The target was the epsilon chain of ATP synthase from Synechococcus sp., a small subunit of the enzyme's central stalk. The site lay mostly across its beta strands and adjoining loops.

Target sequence: MTLMVRVITPDRTVWDAPSEEVILPATSGQLGILTGHAPLLTAIGNGVMRVKADGKWLAIAVMGGFAEVENNEVTVLVNRAERGEKVDKAAAQALLDEASKVLNTSSDKQERLQAKLDQQRARALIQAAEMGSKTGS

Starting binder: SILEMMYQAFKRQYRRDPKDGIAVFREVMRGNAPYGGWTEADIEKMLAEFEKRAKVDIAAEDNQ

In silico complex, binder last:
């Protein structure tokens, strides 16, 4: 038995494949989904989700949204997502550095809010890239 | 749209258990608040609007 896992952002489908297990970064903590899981709706925090396909774990950076589980289907709807293997780690580090600079120098409320979001996104991207590099062999 | 997808998920949960649907979706909105710039007051307003819409839609569906 397998799950059907989709990871969707407003502009594209980032992942759509059968999977053995999914680990979601729910706001309450890491949440594991196997086949036969009861219907569920949960908030997704900023972090890294993991998908087990063909016996291998893959990492996907996700930024805020929700997941719905029903009938062995896991649909993850998030504002941003990127597969760890596709992350440009240098670009993610540059985003982190720039966001940190804005938070250290700006007093504009909207500018600071965007920088916090960028900081969280950069951290998730870096973590996913590190997990993908380690487990993508 | 993603907002419409959120509403349809809310309605499914609300139909099953209105109190649990509201509670679960409050947490969903809180997790998304940084991206929407939502305060707690905004979230309660959105939940009230979703609930109002769901009551109408469910009633219409049950009459068909």
């Amino acid at each position: 038995m397998t799950l059907m896992v989709r990871v969707i952002t407003p502009d594209r489908t980032v992942w759509d494949a059968p999977s053995e297990e999914v680990i979601l970064p729910a706001t309450s903590g890491q949440l594991g989904i196997l086949t036969g899981h009861a219907p569920l709706l949960t908030a997704i925090g900023n972090g890294v989700m993991r998908v087990k396909a063909d016996g291998k774990w893959l990492a996907i950076a996700v930024m805020g949204g929700f997941a719905e589980v029903e009938n062995n289907e896991v649909t993850v709807l998030v504002n941003r997502a990127e597969r760890g293997e596709k992350v440009d780690k240098a670009a993610a580090q540059a985003l982190l550095d720039e966001a940190s600079k804005v938070l250290n120098t700006s007093s504009d409320k909207q500018e600071r809010l965007q920088a916090k979001l960028d900081q969280q996104r950069a951290r998730a991207l870096i973590q996913a890239a590190e997990m993908g590099s380690k487990t993508g062999s | 749209s993603i907002l419409e997808m959120m509403y349809q998920a809310f309605k499914r949960q609300y139909r099953r258990d209105p109190k649990d649907g509201i509670a679960v979706f409050r947490e969903v909105m809180r997790g998304n608040a940084p991206y929407g710039g939502w305060t707690e007051a905004d979230i309660e307003k959105m939940l009230a609007e979703f609930e109002k819409r769901a009551k109408v839609d469910i009633a219409a569906e049950d009459n068909q």

None of these binders was made or assayed; all structures and binding effects are predictions.

At the start, the binder's first helix lay against target F66, L77 and V78, with R12 and R16 forming salt bridges to target E68 and E70, respectively. Its second helix covered target L41, T42 and A43 and the loop at G64 and G65. Each trial mutated the best binder so far, called the template.

## Trial 1: G31L

Binder G31, in helix 2, only grazed target T27 and A43. The G31L variant was predicted to be far better able to bind, and it became the template. The leucine extended those light contacts to target I44, G45, G64 and G65, while several contacts elsewhere shifted. It probably filled space that glycine had left empty, and may also have steadied the helix.

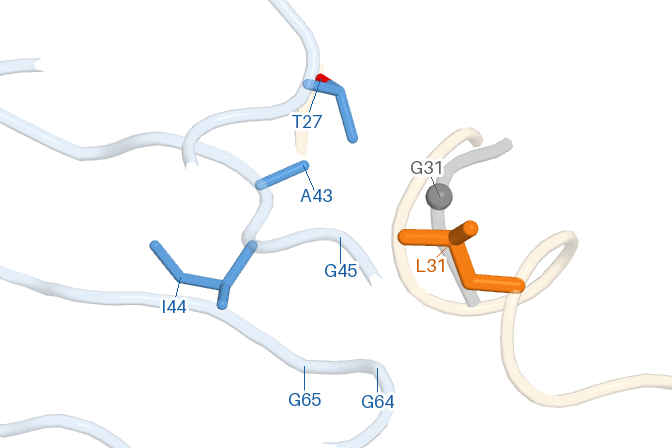
G31L beside target T27, A43, I44, G45, G64 and G65, with the old residue gray, the new side chain orange and target residues blue. Here and below, any dashes link polar atoms that lie close in one sampled model; the text counts only contacts that most of the models share.

## Trial 2: A9K

Binder A9, in helix 1, rested on target F66. The computed verdict on A9K was strongly destabilizing for binding, so the template stood. The lysine kept the F66 contact, reached target T75 and formed a salt bridge with E68. Fitting a long, charged side chain beside an aromatic ring presumably cost more than the bridge returned.

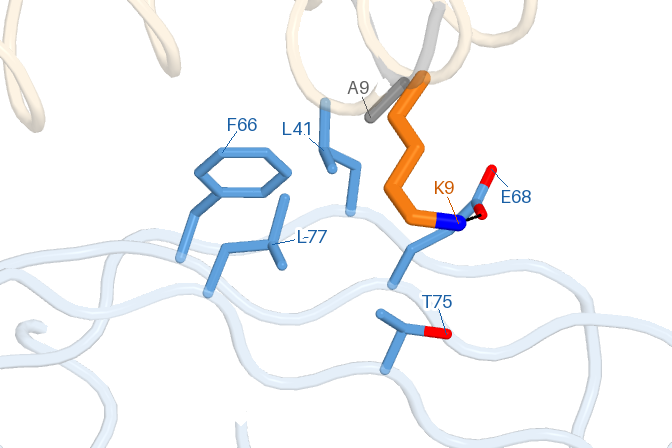
A9K with target L41, F66, E68, T75 and L77.

## Trial 3: M6L

Binder M6, a turn earlier in helix 1, also leaned on target F66. With M6L, predicted affinity rose, and the mutation was carried forward. Leucine met the same ring, while binder F25 lost its hold on target L41 and F66. These contacts did not explain the gain.

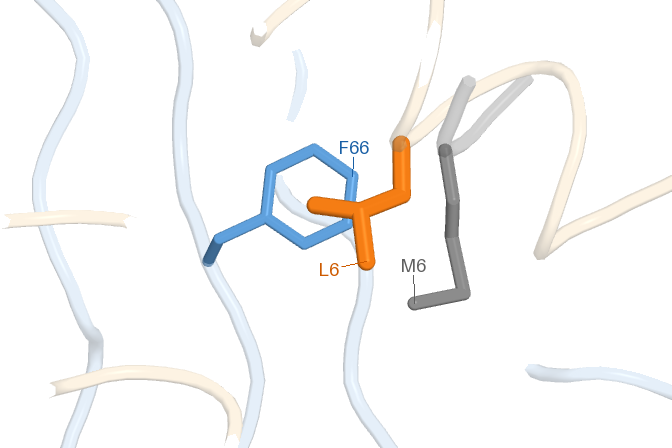
M6L beside target F66.

## Trial 4: R12N

In the template, R12 of helix 1 formed salt bridges with target E68 and E70. Were R12N adopted, the target would be expected to be held more weakly, so arginine stayed. Asparagine hydrogen-bonded to the same glutamates, which suggested that neutral hydrogen bonds were a poor substitute for a positive charge at this acidic patch.

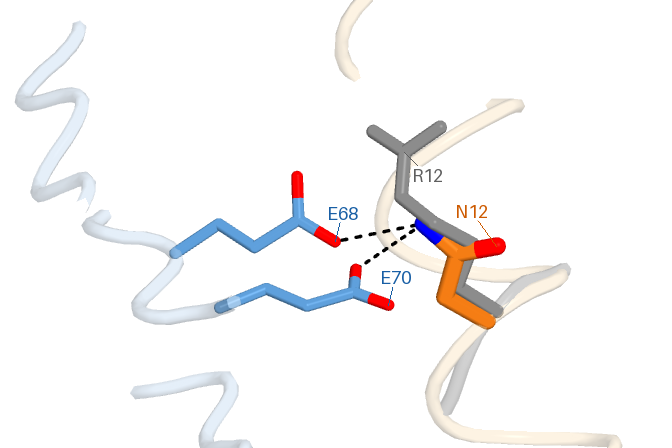
R12N with target E68 and E70.

## Trial 5: R12Y

Tyrosine next replaced the binder arginine that bridged target E68 and E70. The R12Y variant was predicted to be far less able to bind and was set aside. It could not be placed reliably on the target, so its contacts could not be read. Loss of the charge pairing was a plausible cause.

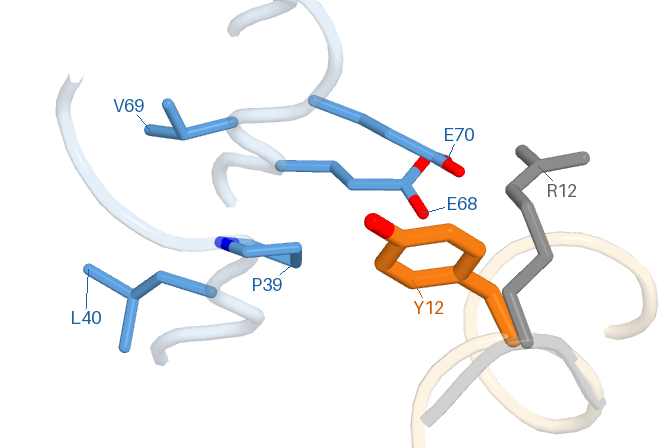
R12Y laid onto the template's pose, with target P39, L40, E68, V69 and E70.

## Trial 6: N32F

Binder N32, in helix 2, hydrogen-bonded to target N79. The computed verdict on N32F was roughly neutral for binding, and the template was retained. The ring lay against target G65, L77 and N79, while binder R16 took over the E70 salt bridge from R12 and also paired with target E68. The added packing may simply have offset the lost hydrogen bond.

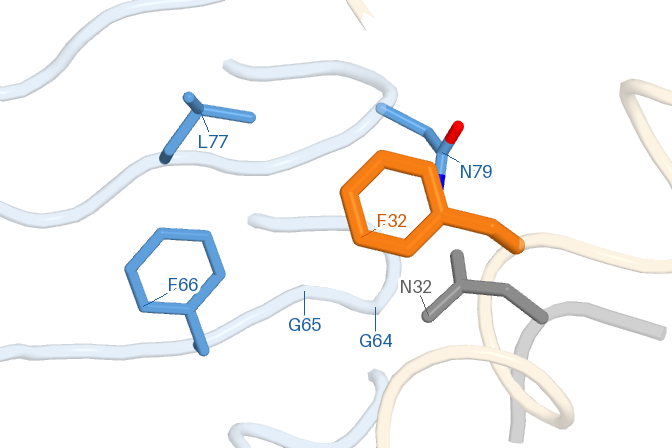
N32F with target G64, G65, F66, L77 and N79.

## Trial 7: L6M, N32F and G36N

Binder L6 touched target F66, N32 hydrogen-bonded to target N79, and G36, in helix 2, had no lasting target contact. When the binder was modified through L6M, N32F and G36N together, its predicted affinity rose, and all three entered the template.

F32 settled against target G65, L77 and N79, while M6 brushed target F66 and N36 brushed N79. Binder L31 gained a backbone hydrogen bond to target N79, and F25 regained target L41 and F66. A better fit around N79 may have helped, but no single mutation could take the credit: N32F alone had been neutral, L6M undid an earlier gain, and G36N was not tried separately.

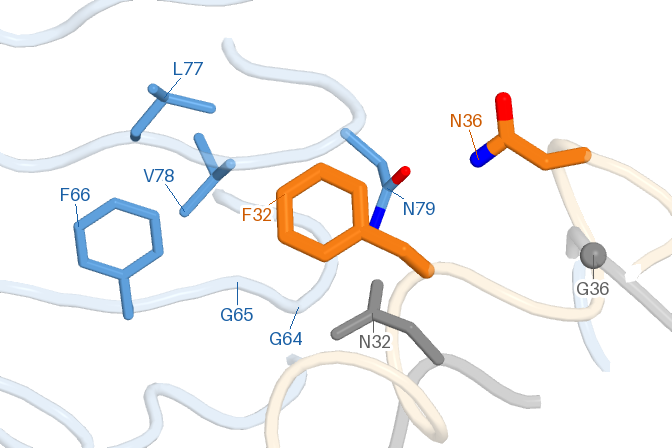
N32F and G36N with target G64, G65, F66, L77, V78 and N79.

## Trial 8: R16Y

Binder R16, in helix 1, now lay against target P39. Were R16Y adopted, the modelled grip on the target would be weaker, so it was passed over. Tyrosine found no stable partner, and binder V24 lost contact with target T42. Arginine's flexibility, or its charge near the target's glutamates, probably suited this edge better than a rigid ring.

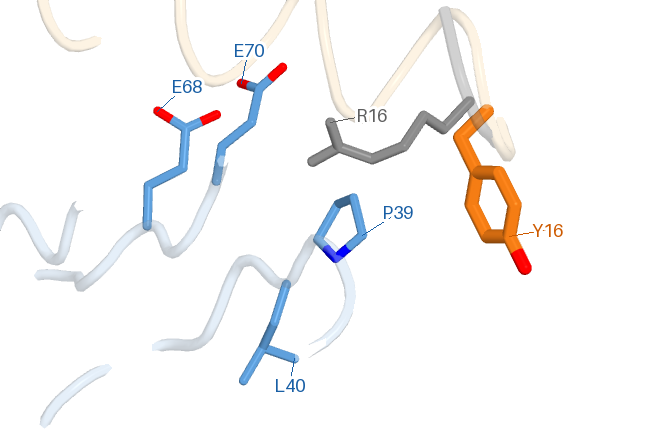
R16Y with target P39, L40, E68 and E70.

## Trial 9: R12Y

In the current template, binder R12 formed a salt bridge with target E68. The R12Y variant was predicted to leave this binder far less able to bind, and arginine was kept. The tyrosine rested against target E70, but contact with a neutral ring apparently could not replace an ion pair.

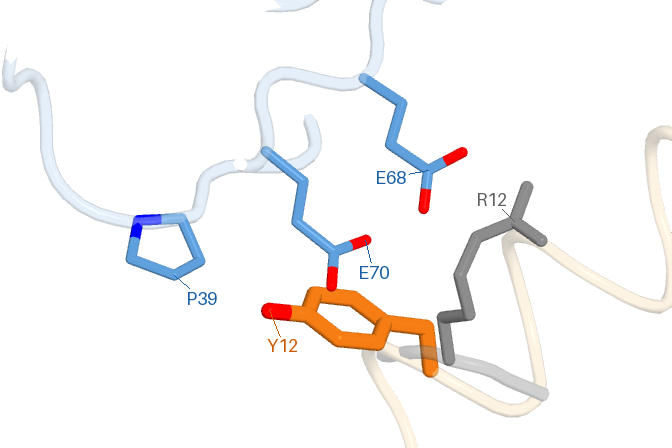
R12Y with target P39, E68 and E70.

## Trial 10: F25M

Binder F25, in helix 2, sat against target L41 and F66. The computed verdict on F25M was stabilizing for binding, and this variant became the template. Methionine only skimmed L41, so added contact did not account for the result. A slimmer, more flexible side chain may have let the neighboring residues seat more comfortably.

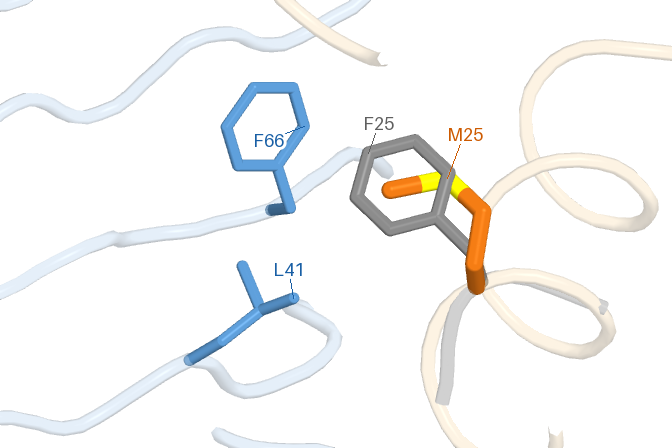
F25M with target L41 and F66.

## Trial 11: R12Y

With M25 in place, binder R12 paired with target E68 and E70. When R12Y was introduced here, predicted affinity fell, and the template stood. Tyrosine lay against target P39 and E70, with the salt bridges gone. The penalty was less severe than in the earlier tyrosine trials, but every replacement at this position pointed to a need for positive charge.

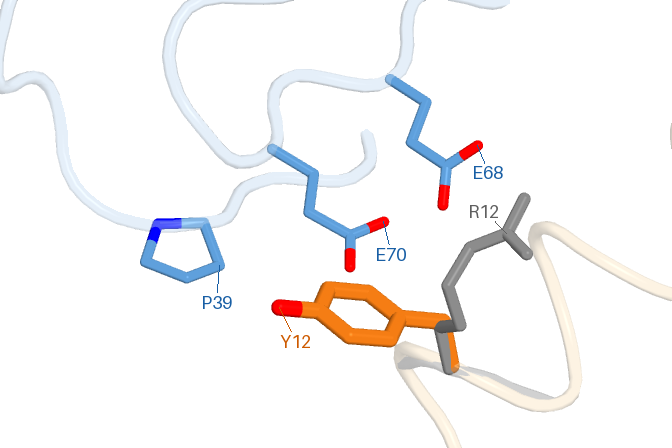
R12Y beside target P39, E68 and E70.

## Trial 12: V28N

Binder V28, in helix 2, nestled against target A43 and F66. Were V28N adopted, the target would be expected to be held far more weakly, so valine remained. Asparagine touched the same residues, and binder F32 and P34 even gained contacts with target V78 and L117, respectively. The likely cost was burying a polar amide on a hydrophobic surface without hydrogen bonds to replace those it made with water.

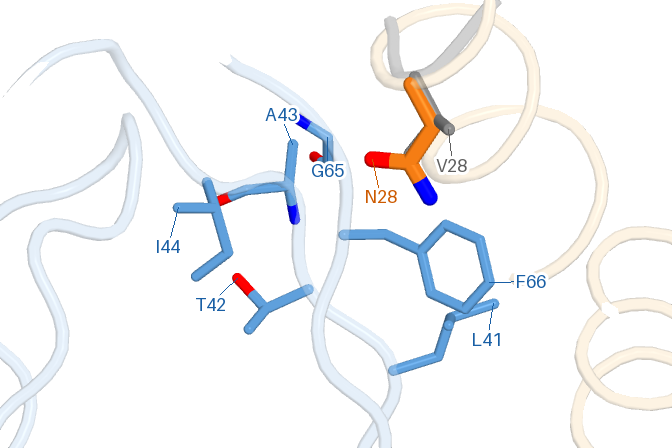
V28N with target L41, T42, A43, I44, G65 and F66.

## Trial 13: M5F

Binder M5, in helix 1, contacted target L77. The M5F variant was predicted to be about as able to bind as the template, and was not carried forward. Phenylalanine met the same leucine, suggesting that either hydrophobic side chain could cover it.

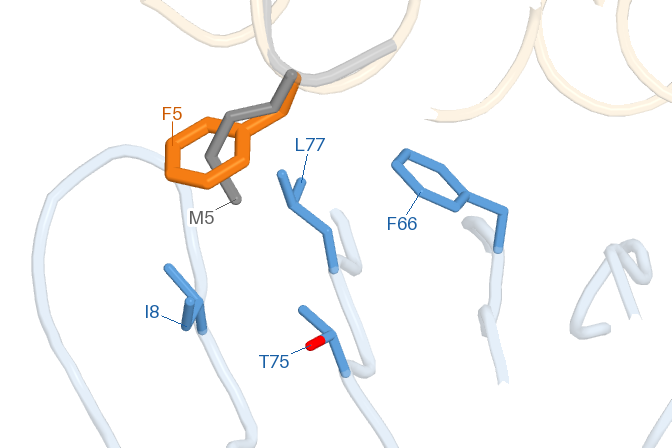
M5F with target I8, F66, T75 and L77.

## Trial 14: E27H, L31W and Y35M

In helix 2, binder E27 hydrogen-bonded to target T27 and touched A43. Binder L31 lay on target G64 and made a backbone hydrogen bond to N79, while binder Y35 covered target M63, N79 and R80. The computed verdict on E27H, L31W and Y35M together was strongly destabilizing for binding, and none was kept.

H27 retained only target A43, and M35 only target N79. W31 contacted target G45, N46 and G64 and hydrogen-bonded to the backbone of I44, but the bond to N79 was gone. Binder I2, Q13 and V24 also lost contacts, so the combination may have shifted the whole binder. The blame could not be assigned to one mutation.

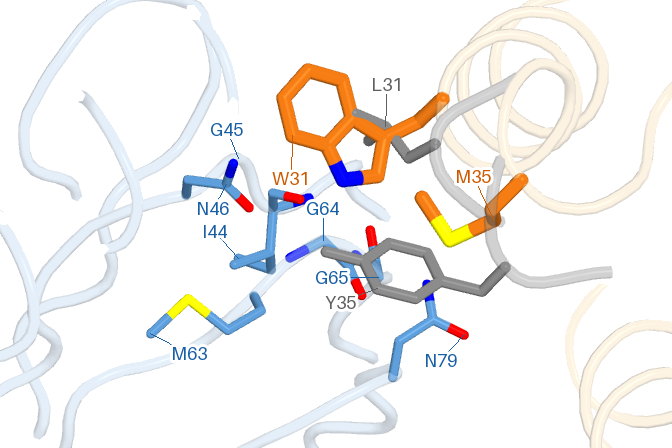
L31W and Y35M with target I44, G45, N46, M63, G64, G65 and N79.

## Trial 15: V56I

Binder V56, in helix 3, had no persistent contact with the target. With V56I, predicted affinity held about steady, and the template was unchanged. Isoleucine likewise stayed clear of the target, which probably explained the indifference, although binder I2 lost its contact with target P10.

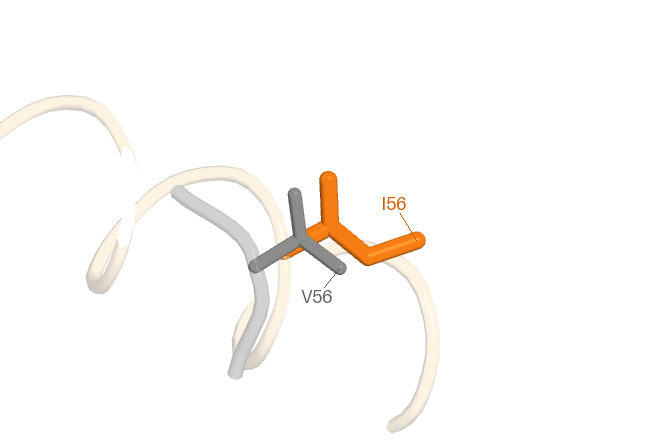
V56I, with no target residue near enough to be drawn.

## Trial 16: F10L

Binder F10, in helix 1, made only glancing contact with target L41. Were F10L adopted, the target would be expected to be held about equally tightly, and phenylalanine stayed. Leucine touched L41 just as lightly, while binder M6 slipped from target F66. The ring at position 10 seemed to add little to the interface.

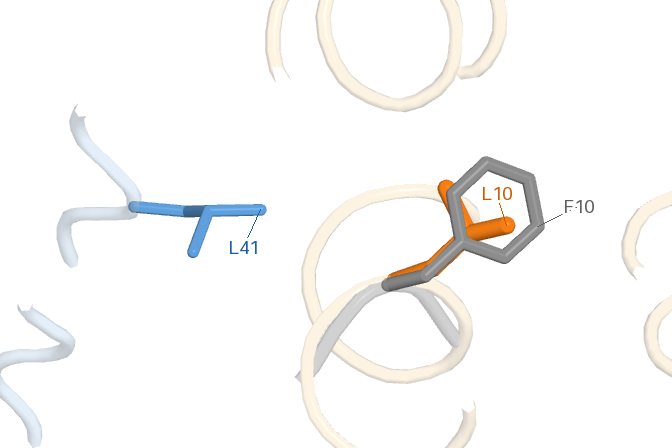
F10L beside target L41.

## Trial 17: V24I

Binder V24, in helix 2, lay across target L41 and T42. The V24I variant was predicted to bind about as well as the template and was not taken up. Isoleucine kept the same partners, so there appeared to be room for an extra carbon but no reward for it.

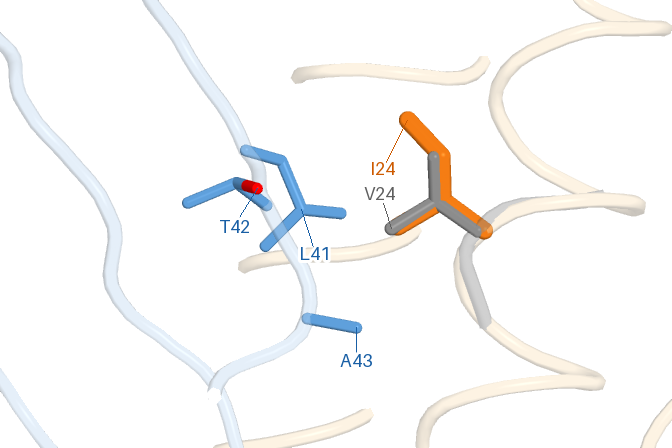
V24I with target L41, T42 and A43.

## The final design and what the predictions favor

The best design overall was the template from trial 10, which carried F25M, G31L, N32F and G36N, with position 6 back at methionine. It was predicted to bind far better than the start, and its interface was modelled with confidence.

Final binder: SILEMMYQAFKRQYRRDPKDGIAVMREVMRLFAPYNGWTEADIEKMLAEFEKRAKVDIAAEDNQ

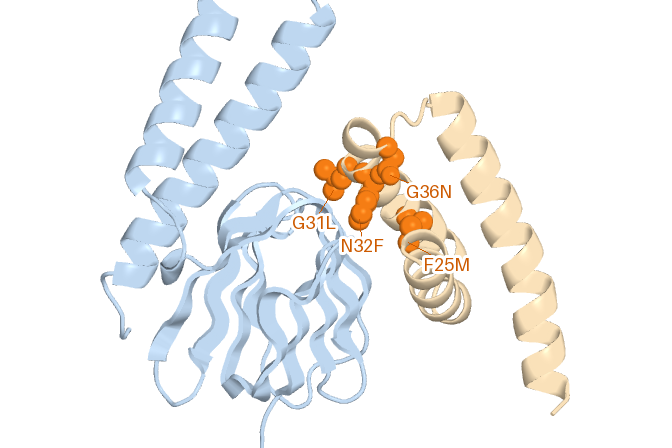
The final complex, with the target pale blue, the binder pale orange and the side chains that differ from the start as orange spheres.

The predictions favored a hydrophobic face, built from two binder helices, over target L41, A43, F66 and L77. Compact nonpolar side chains suited binder positions 9 and 28, and leucine served far better than glycine at 31, beside the target's G64 loop. Methionine was preferred to phenylalanine at 25, and leucine to methionine at 6 when changed alone. Positions 5, 10 and 24 accepted the hydrophobic alternatives tried.

Around that face, the predictions favored arginine at binder position 12, opposite target E68 and E70, and arginine over tyrosine at 16. The best design also kept binder E27 hydrogen-bonded to target T27 and gathered binder F32, Y35 and N36 around target N79, though no individual benefit was established for these. The changes to avoid were removing the charge at 12, putting lysine at 9 or asparagine at 28 against target F66, and combining E27H, L31W and Y35M, even where such changes brought new contacts.